# Nanobody designs against an OmpA-like domain

Target, an OmpA-like domain-containing protein from the Bacteroidota/Chlorobiota group (possibly a single domain of it): MRFIKNVRIAKGGVKYYDRVMQDGKIIANGIRFDVGKTTLKPESMGPINKIYKLMNKKPDLKFSVEGHTDSDGNDAANQTLSEGRAKVVMDKLVEMGISKDRLNSKGWGESKPIAGNDTPEGKANNRRVEFVLVK

Starting nanobody: QVQLVESGGGLVQAGGSLRLSCAASGSLSSIDLFGWYRQAPGKERELVAAILIGDGYPYYADSVKGRFTISRDNAKNTVYLQMNSLKPEDTAVYYCAAIRLRSKYGYWGQGTQVTVSS

The predicted pose of the binder on its target:
Amino acid sequence: MRFIKNVRIAKGGVKYYDRVMQDGKIIANGIRFDVGKTTLKPESMGPINKIYKLMNKKPDLKFSVEGHTDSDGNDAANQTLSEGRAKVVMDKLVEMGISKDRLNSKGWGESKPIAGNDTPEGKANNRRVEFVLVK
Amino acid sequence: QVQLVESGGGLVQAGGSLRLSCAASGSLSSIDLFGWYRQAPGKERELVAAILIGDGYPYYADSVKGRFTISRDNAKNTVYLQMNSLKPEDTAVYYCAAIRLRSKYGYWGQGTQVTVSS
Repeated sequence: MRFIKNVRIAKGGVKYYDRVMQDGKIIANGIRFDVGKTTLKPESMGPINKIYKLMNKKPDLKFSVEGHTDSDGNDAANQTLSEGRAKVVMDKLVEMGISKDRLNSKGWGESKPIAGNDTPEGKANNRRVEFVLVK
Repeated sequence: QVQLVESGGGLVQAGGSLRLSCAASGSLSSIDLFGWYRQAPGKERELVAAILIGDGYPYYADSVKGRFTISRDNAKNTVYLQMNSLKPEDTAVYYCAAIRLRSKYGYWGQGTQVTVSS
């Protein structure tokens, strides 16, 4: 069996490049923010460093950094937070040396769930940052 | 309890500018975001701009991006909307809102009329 699947290549983890080629995006686990703020928690630098290394290794890659929330709370607040959080992640990569032309940012608030919003686990999955391949 | 009072509306020629103010008073410690909404006759109210109180991050609707600027004077608890390059389609009643992150509902001002003549 030669078809690549997440289950089949779990022996060393799936590299971010394979995620991009398979899914058109990376959901970077562990990017965290203070409640109600756009400030990155320090543990966020692990996933951000992985994106940074990927983009240096593959200079053709361009990403839209996309922020998402769960459905709790006010939709205007969620939209504003998600947009600001996406921008902070993008700005960190630019500060680290990635060209601005290779990145943009976008917030979606609560509008694009990937799990149900009726459980704590589903909400946690929806509170995420995605790196979506451009072109 | 939060009270919001908008001012600065009026009649202006297309291409002109106006600055709206929203004075906030009352129990503000639970407020996380101020927003400006607008409602034109026969249309639903729409979010125009918002600002996070904690770090000052602004949001703009696509229809006003590059023309409108939201800002806040923390000392005065006042939120401003600078509206430049105004168009007739910007004609609406503009409402200030104070919003808690964890509430579906916000506090609203009475609104101020902005009319942009062609």

The target site comprised a helical stretch from D75 to K87, the preceding D70–N74 loop, loop residues V35, G36, T38 and E110, and strand residue K106. The binder initially met the helix through L33 in CDR1, L52, Y57 and Y59 in CDR2, and framework residues L47 and K65. Its D55 hydrogen-bonded to target T38, while CDR3 lay along target S71–N74.

All structures and effects described here were computed, and none rests on a binding measurement. Residues are numbered sequentially along each chain, without an antibody numbering scheme. Each set of binder mutations was applied to, and compared with, the best design so far, called the working design.

## 1. Y59→S, L101→I, S103→T

Applied to the starting binder, Y59→S, L101→I and S103→T were predicted to be detrimental to binding. No reliable complex emerged. In CDR2, Y59 had covered target Q79, T80 and E83, a surface too broad for serine. In CDR3, L101 and S103 had made backbone hydrogen bonds with target N74, which β-branched replacements might disturb. These possible causes could not be separated.

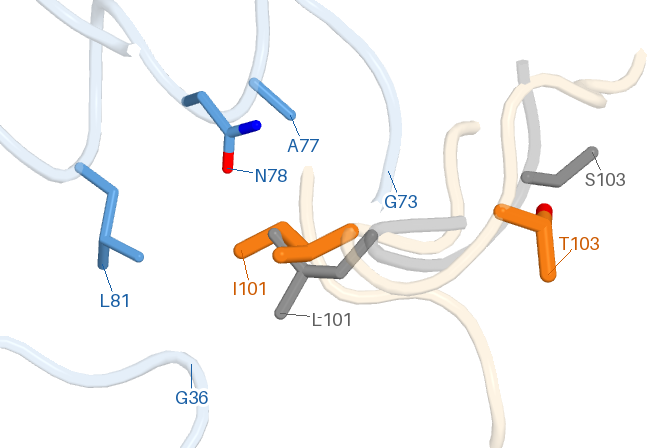
L101→I and S103→T near target G73, N74's neighbor in the loop, and A77 and L81, with old side chains in gray, new ones in orange and target residues in blue. Dashes in these pictures mark polar contacts in a single prediction; only those that persist from model to model count as bonds in the text.

## 2. Y57→F

With Y57→F, predicted binding moved upward, and this became the working design. The CDR2 ring still rested on target E83, G84 and K87. Glycine leaves a flat patch on a helix that suits an aromatic ring, and removing the hydroxyl may have avoided the cost of partly burying a polar group. Elsewhere, binder D62 and R102 gained salt bridges to target K106 and D72, respectively, and S103 gained a hydrogen bond to target N74.

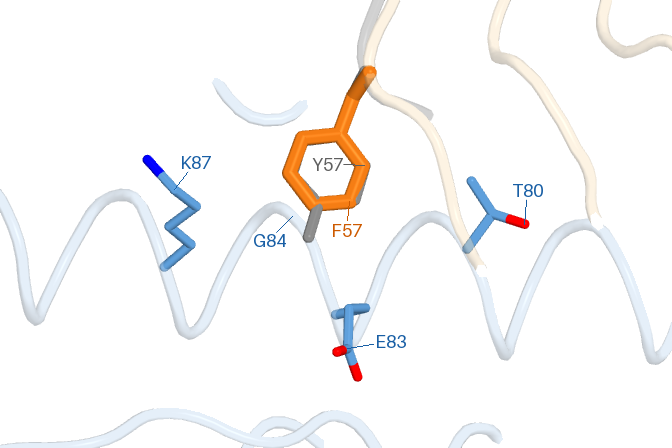
Y57→F beside target T80, E83, G84 and K87.

## 3. L33→V, R100→G, R102→S

Computationally, the binder carrying L33→V, R100→G and R102→S bound far less favorably than the working design, and its position on the target was uncertain. Valine shortened the side chain that had contacted target A77 and T80. In CDR3, R100 had only grazed target N74, but serine at 102 could not replace the salt bridge to target D72. Lost packing, lost charge and a looser loop may all have contributed.

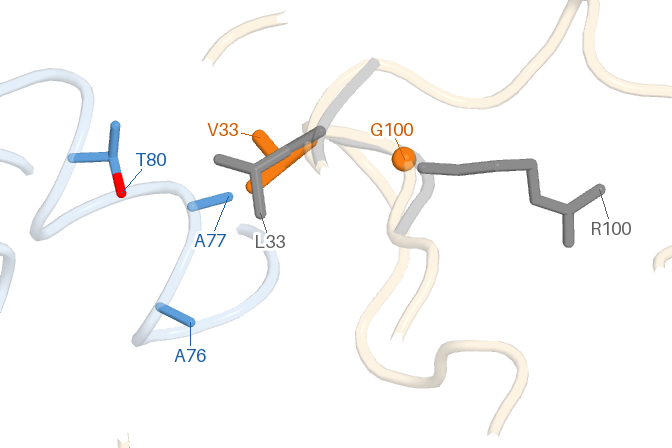
L33→V and R100→G with target A76, A77 and T80.

## 4. L33→T, Y59→K, Y105→H

The variant with L33→T, Y59→K and Y105→H was expected to bind less tightly than the working design. T33 kept target A77 but lost T80, and H105 in CDR3 lost the faint contact that tyrosine had made with target N74. K59 retained the tyrosine's contacts and formed a salt bridge with target E83. However, binder K65 lost its bridge to that same glutamate, so one ion pair had replaced another. The D62 salt bridge and the L101 backbone hydrogen bond also disappeared.

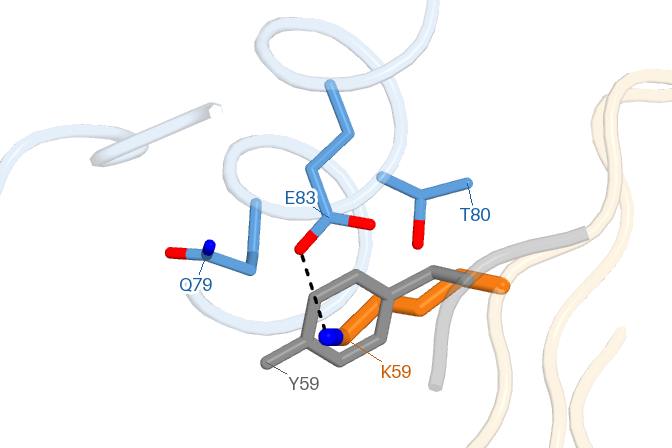
Y59→K beside target Q79, T80 and E83.

## 5. L33→V

After L33→V alone, the modelled affinity was lower. Valine touched target A77 but no longer reached T80. Although framework Y37 gained contact with target A76, binder L101 and S103 each lost a hydrogen bond to target N74. In this background, the longer leucine apparently filled the space against the helix better and may have helped seat CDR3.

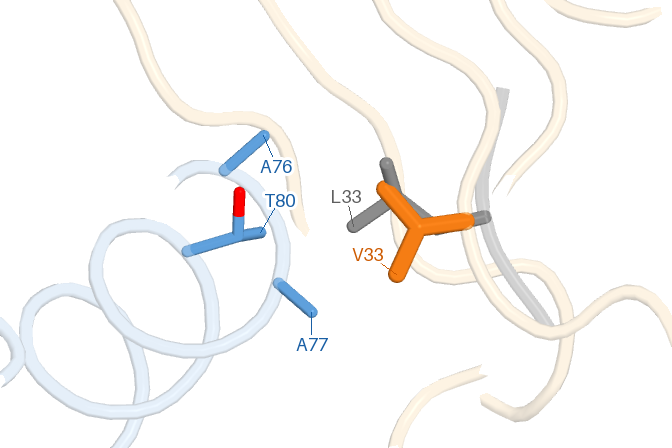
L33→V facing target A76, A77 and T80.

## 6. L33→F, L52→K, F57→Y

Introduced together, L33→F, L52→K and F57→Y severely compromised the predicted affinity, leaving no dependable binding geometry. L52 had lain against target T80 and L81, where a lysine would risk burying its charge. Phenylalanine may have been too bulky for the space beside target A77 and T80. The return to tyrosine undid the gain of design 2, but the starting binder had docked with that residue, which made the other two mutations likelier causes.

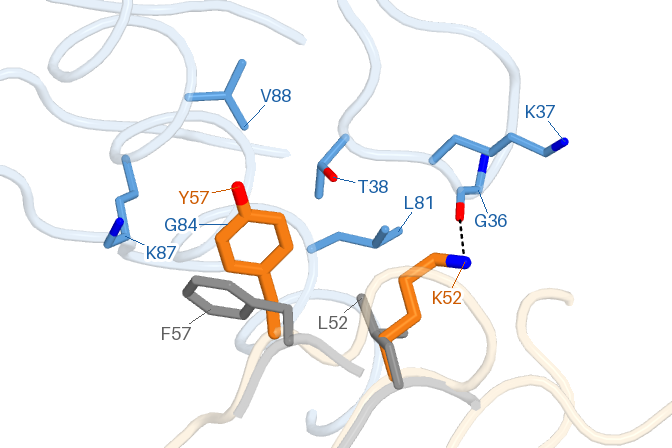
F57→Y and L52→K near target T38, L81, G84 and K87.

## 7. G106→L

G106→L was predicted to be about neutral for binding and was not retained. The CDR3 glycine had made no stable contact, and leucine only brushed target N74. The salt bridge from binder D62 to target K106 and the hydrogen bond from binder S103 to target N74 were lost, suggesting that neither was essential.

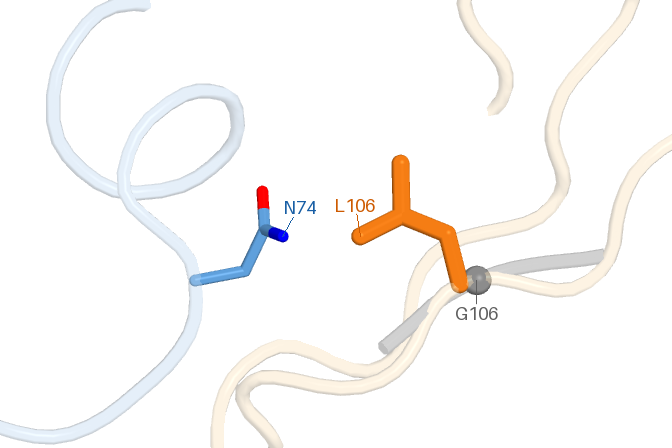
G106→L beside target N74.

## 8. F57→Y, I99→G, L101→I

For F57→Y, I99→G and L101→I, the predicted direction of binding was downward. Y57 kept the same target partners but restored the less favored hydroxyl. Glycine gave up the packing of I99 against target N74. Residue 101 exchanged its L81 contact and N74 backbone bond for packing on target G36 and A77. Binder Y37 gained a hydrogen bond to target D75, while L33 lost target T80. The individual contributions were unresolved.

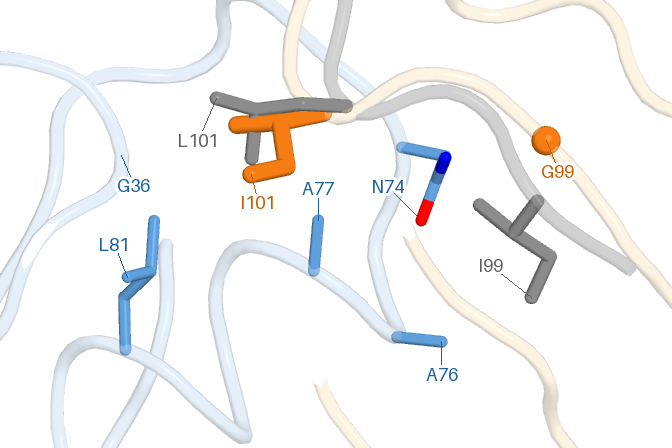
L101→I and I99→G with target G36, N74, A77 and L81.

## 9. L33→V, I53→V, L101→I

In the models, the binder carrying L33→V, I53→V and L101→I compared unfavorably with the working design. V33 again fell short of target T80, and CDR2 residue 53 made no lasting contact in either form. I101 packed against target G36, A77 and L81 but lacked the backbone bond to N74. Binder S103 also lost a bond to N74, and K104 lost its links to target G73 and E110. The added nonpolar contact thus came with a weaker polar network along CDR3.

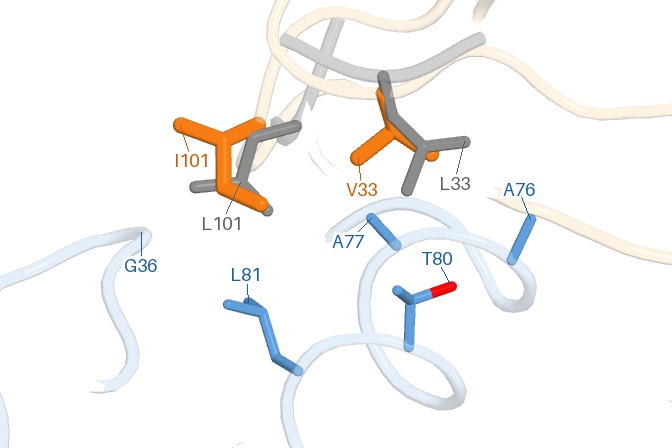
L101→I and L33→V near target G36, A77, T80 and L81.

## 10. L52→E, I99→V, S103→D

The variant with L52→E, I99→V and S103→D was expected to bind much less tightly and could not be placed with confidence. Glutamate put a charge where leucine had covered target T80 and L81. Valine shortened a contact with target N74. Aspartate replaced a serine bonded to N74, in a loop containing the acidic D70 and D72. Charge burial and repulsion were plausible explanations, though neither was tested alone.

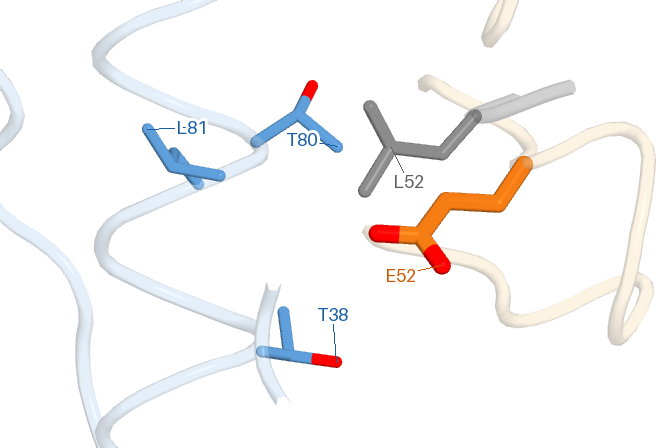
L52→E near target T38, T80 and L81.

## 11. L33→N

After L33→N, the computed affinity was much lower, and no credible complex was obtained. Asparagine resembles leucine in shape, but its amide needs hydrogen-bond partners, and the methyl groups of target A77 and T80 provide none. This single mutation suggested that position 33 needed a nonpolar side chain.

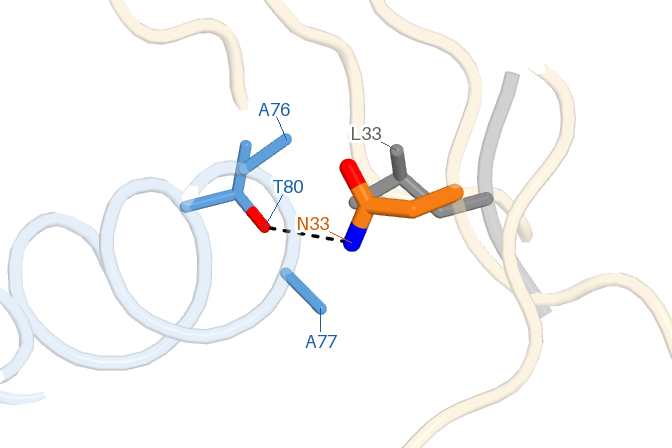
L33→N facing target A76, A77 and T80.

## 12. L33→V, I99→G, L101→V

In combination, L33→V, I99→G and L101→V improved the predicted affinity, and all were carried into the working design. V33 contacted target A76 and A77 in place of A77 and T80. G99 barely reached target N74, and V101 packed on target G36, giving up L81 and the N74 backbone bond. Binder R100 now made a backbone bond with N74, and framework L47 reached target Q79, although the R102 salt bridge and an S103 hydrogen bond were lost.

Because L33→V alone had been unfavorable, the gain evidently depended on context. The smaller side chains may together have let the binder settle differently, but the contacts did not fully explain the result.

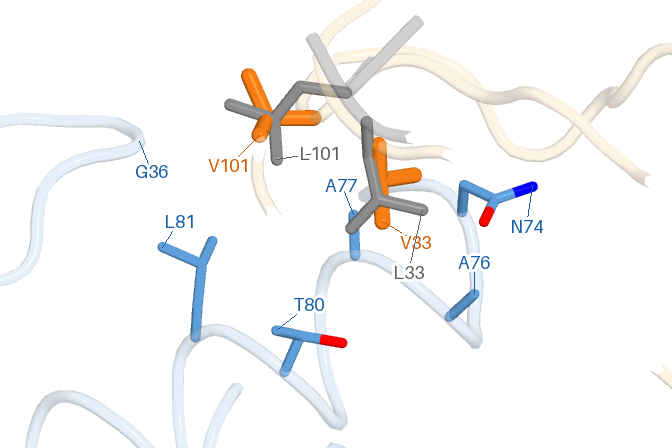
L101→V and L33→V with target G36, N74, A76 and A77.

## 13. F57→V

Applied to the new working design, F57→V was predicted to be strongly detrimental. The ring had spanned target E83, G84 and K87, whereas valine made only glancing contact with T38, T80 and G84. Being hydrophobic was apparently not enough here, probably because covering the flat patch at G84 required a broad side chain.

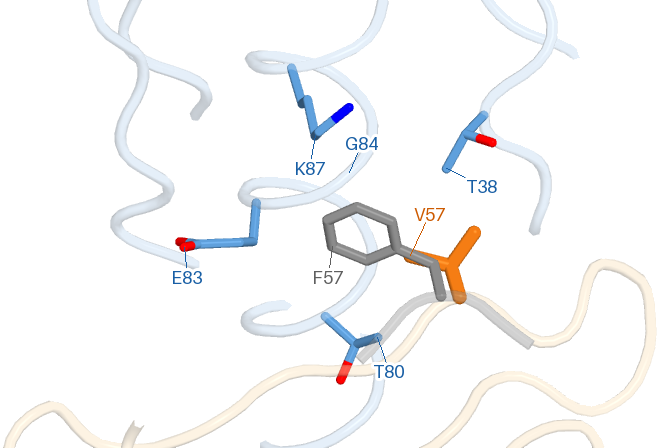
F57→V near target T80, E83, G84 and K87.

## 14. V33→I, P58→R, G106→L

With V33→I, P58→R and G106→L, predicted binding shifted upward, and the variant became the working design. I33 kept target A76 and A77 and recovered T80. In CDR2, proline had just touched T80, and R58 made no persistent contact. L106 packed on target N74, while binder Y37 and V101 gained packing on target D75 and L81, respectively. R100 exchanged its backbone-to-backbone bond for another hydrogen bond to N74. Fuller packing was a reasonable explanation, but no single mutation could be credited, and G106→L alone had been neutral in an earlier background.

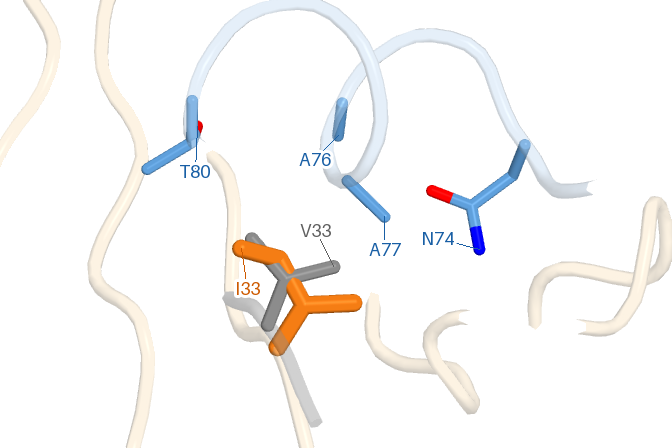
V33→I facing target A76, A77 and T80.

## 15. F57→I, G99→R, V101→N

Computationally, the binder carrying F57→I, G99→R and V101→N bound far less favorably, with no well-defined placement. Isoleucine removed the ring lying over target T80, E83, G84 and K87. Arginine added bulk and charge where glycine had just reached target N74, and asparagine put an amide against the nonpolar G36, A77 and L81. Any of these could have disrupted the complex.

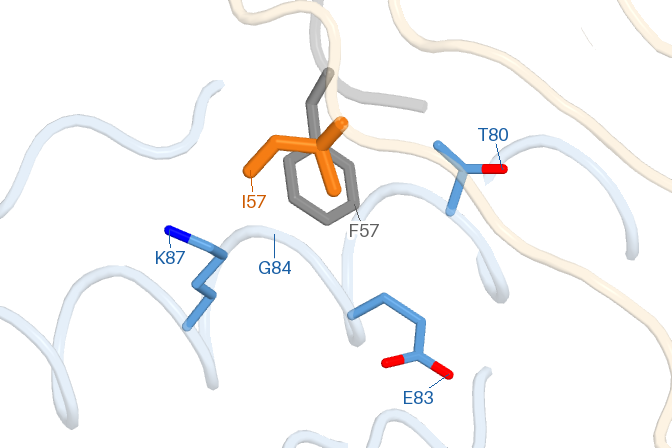
F57→I beside target T80, E83, G84 and K87.

## The final design and the target's preferences

Design 14 was the best overall: QVQLVESGGGLVQAGGSLRLSCAASGSLSSIDIFGWYRQAPGKERELVAAILIGDGFRYYADSVKGRFTISRDNAKNTVYLQMNSLKPEDTAVYYCAAGRVRSKYLYWGQGTQVTVSS

It differed from the starting binder by L33→I, Y57→F, P58→R, I99→G, L101→V and G106→L. Its predicted binding was far better, and its interface was modelled with confidence.

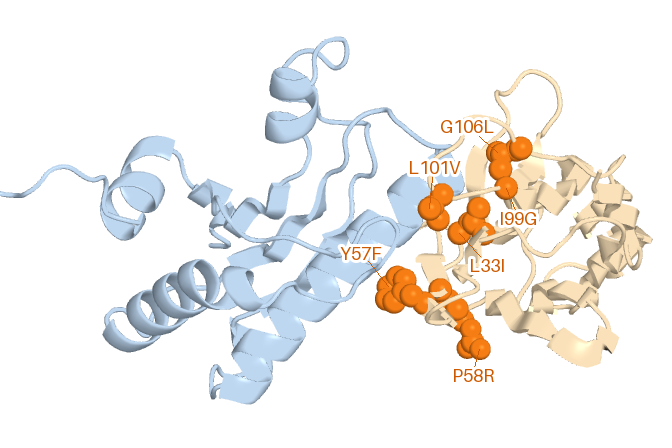
The final complex, with the target in pale blue, the binder in pale orange and side chains that differ from the start as orange spheres.

The predictions favored nonpolar coverage of the target helix. The clearest preferences were for phenylalanine at binder position 57, over target G84, and an aliphatic residue at 33, against target A76, A77 and T80. Isoleucine filled that role in the final design, while the success of valine depended on accompanying changes. Binder L52 and V101 covered target L81, and Y37, L47 and Y59 extended the contact along the helix, although these residues were not tested singly.

Around this core, the favored model used CDR3 backbone hydrogen bonds to target N74 and a hydrogen bond from binder D55 to target T38. Basic binder residues met the acidic rim: R102 paired with target D70 and D72, K104 with E110, and K65 with E83. The predictions argued against a polar residue at 33 and against losing the ring at 57. Less directly, since the evidence came from combined mutations, they also disfavored a charge at 52, an amide at 101 and an acidic residue at 103.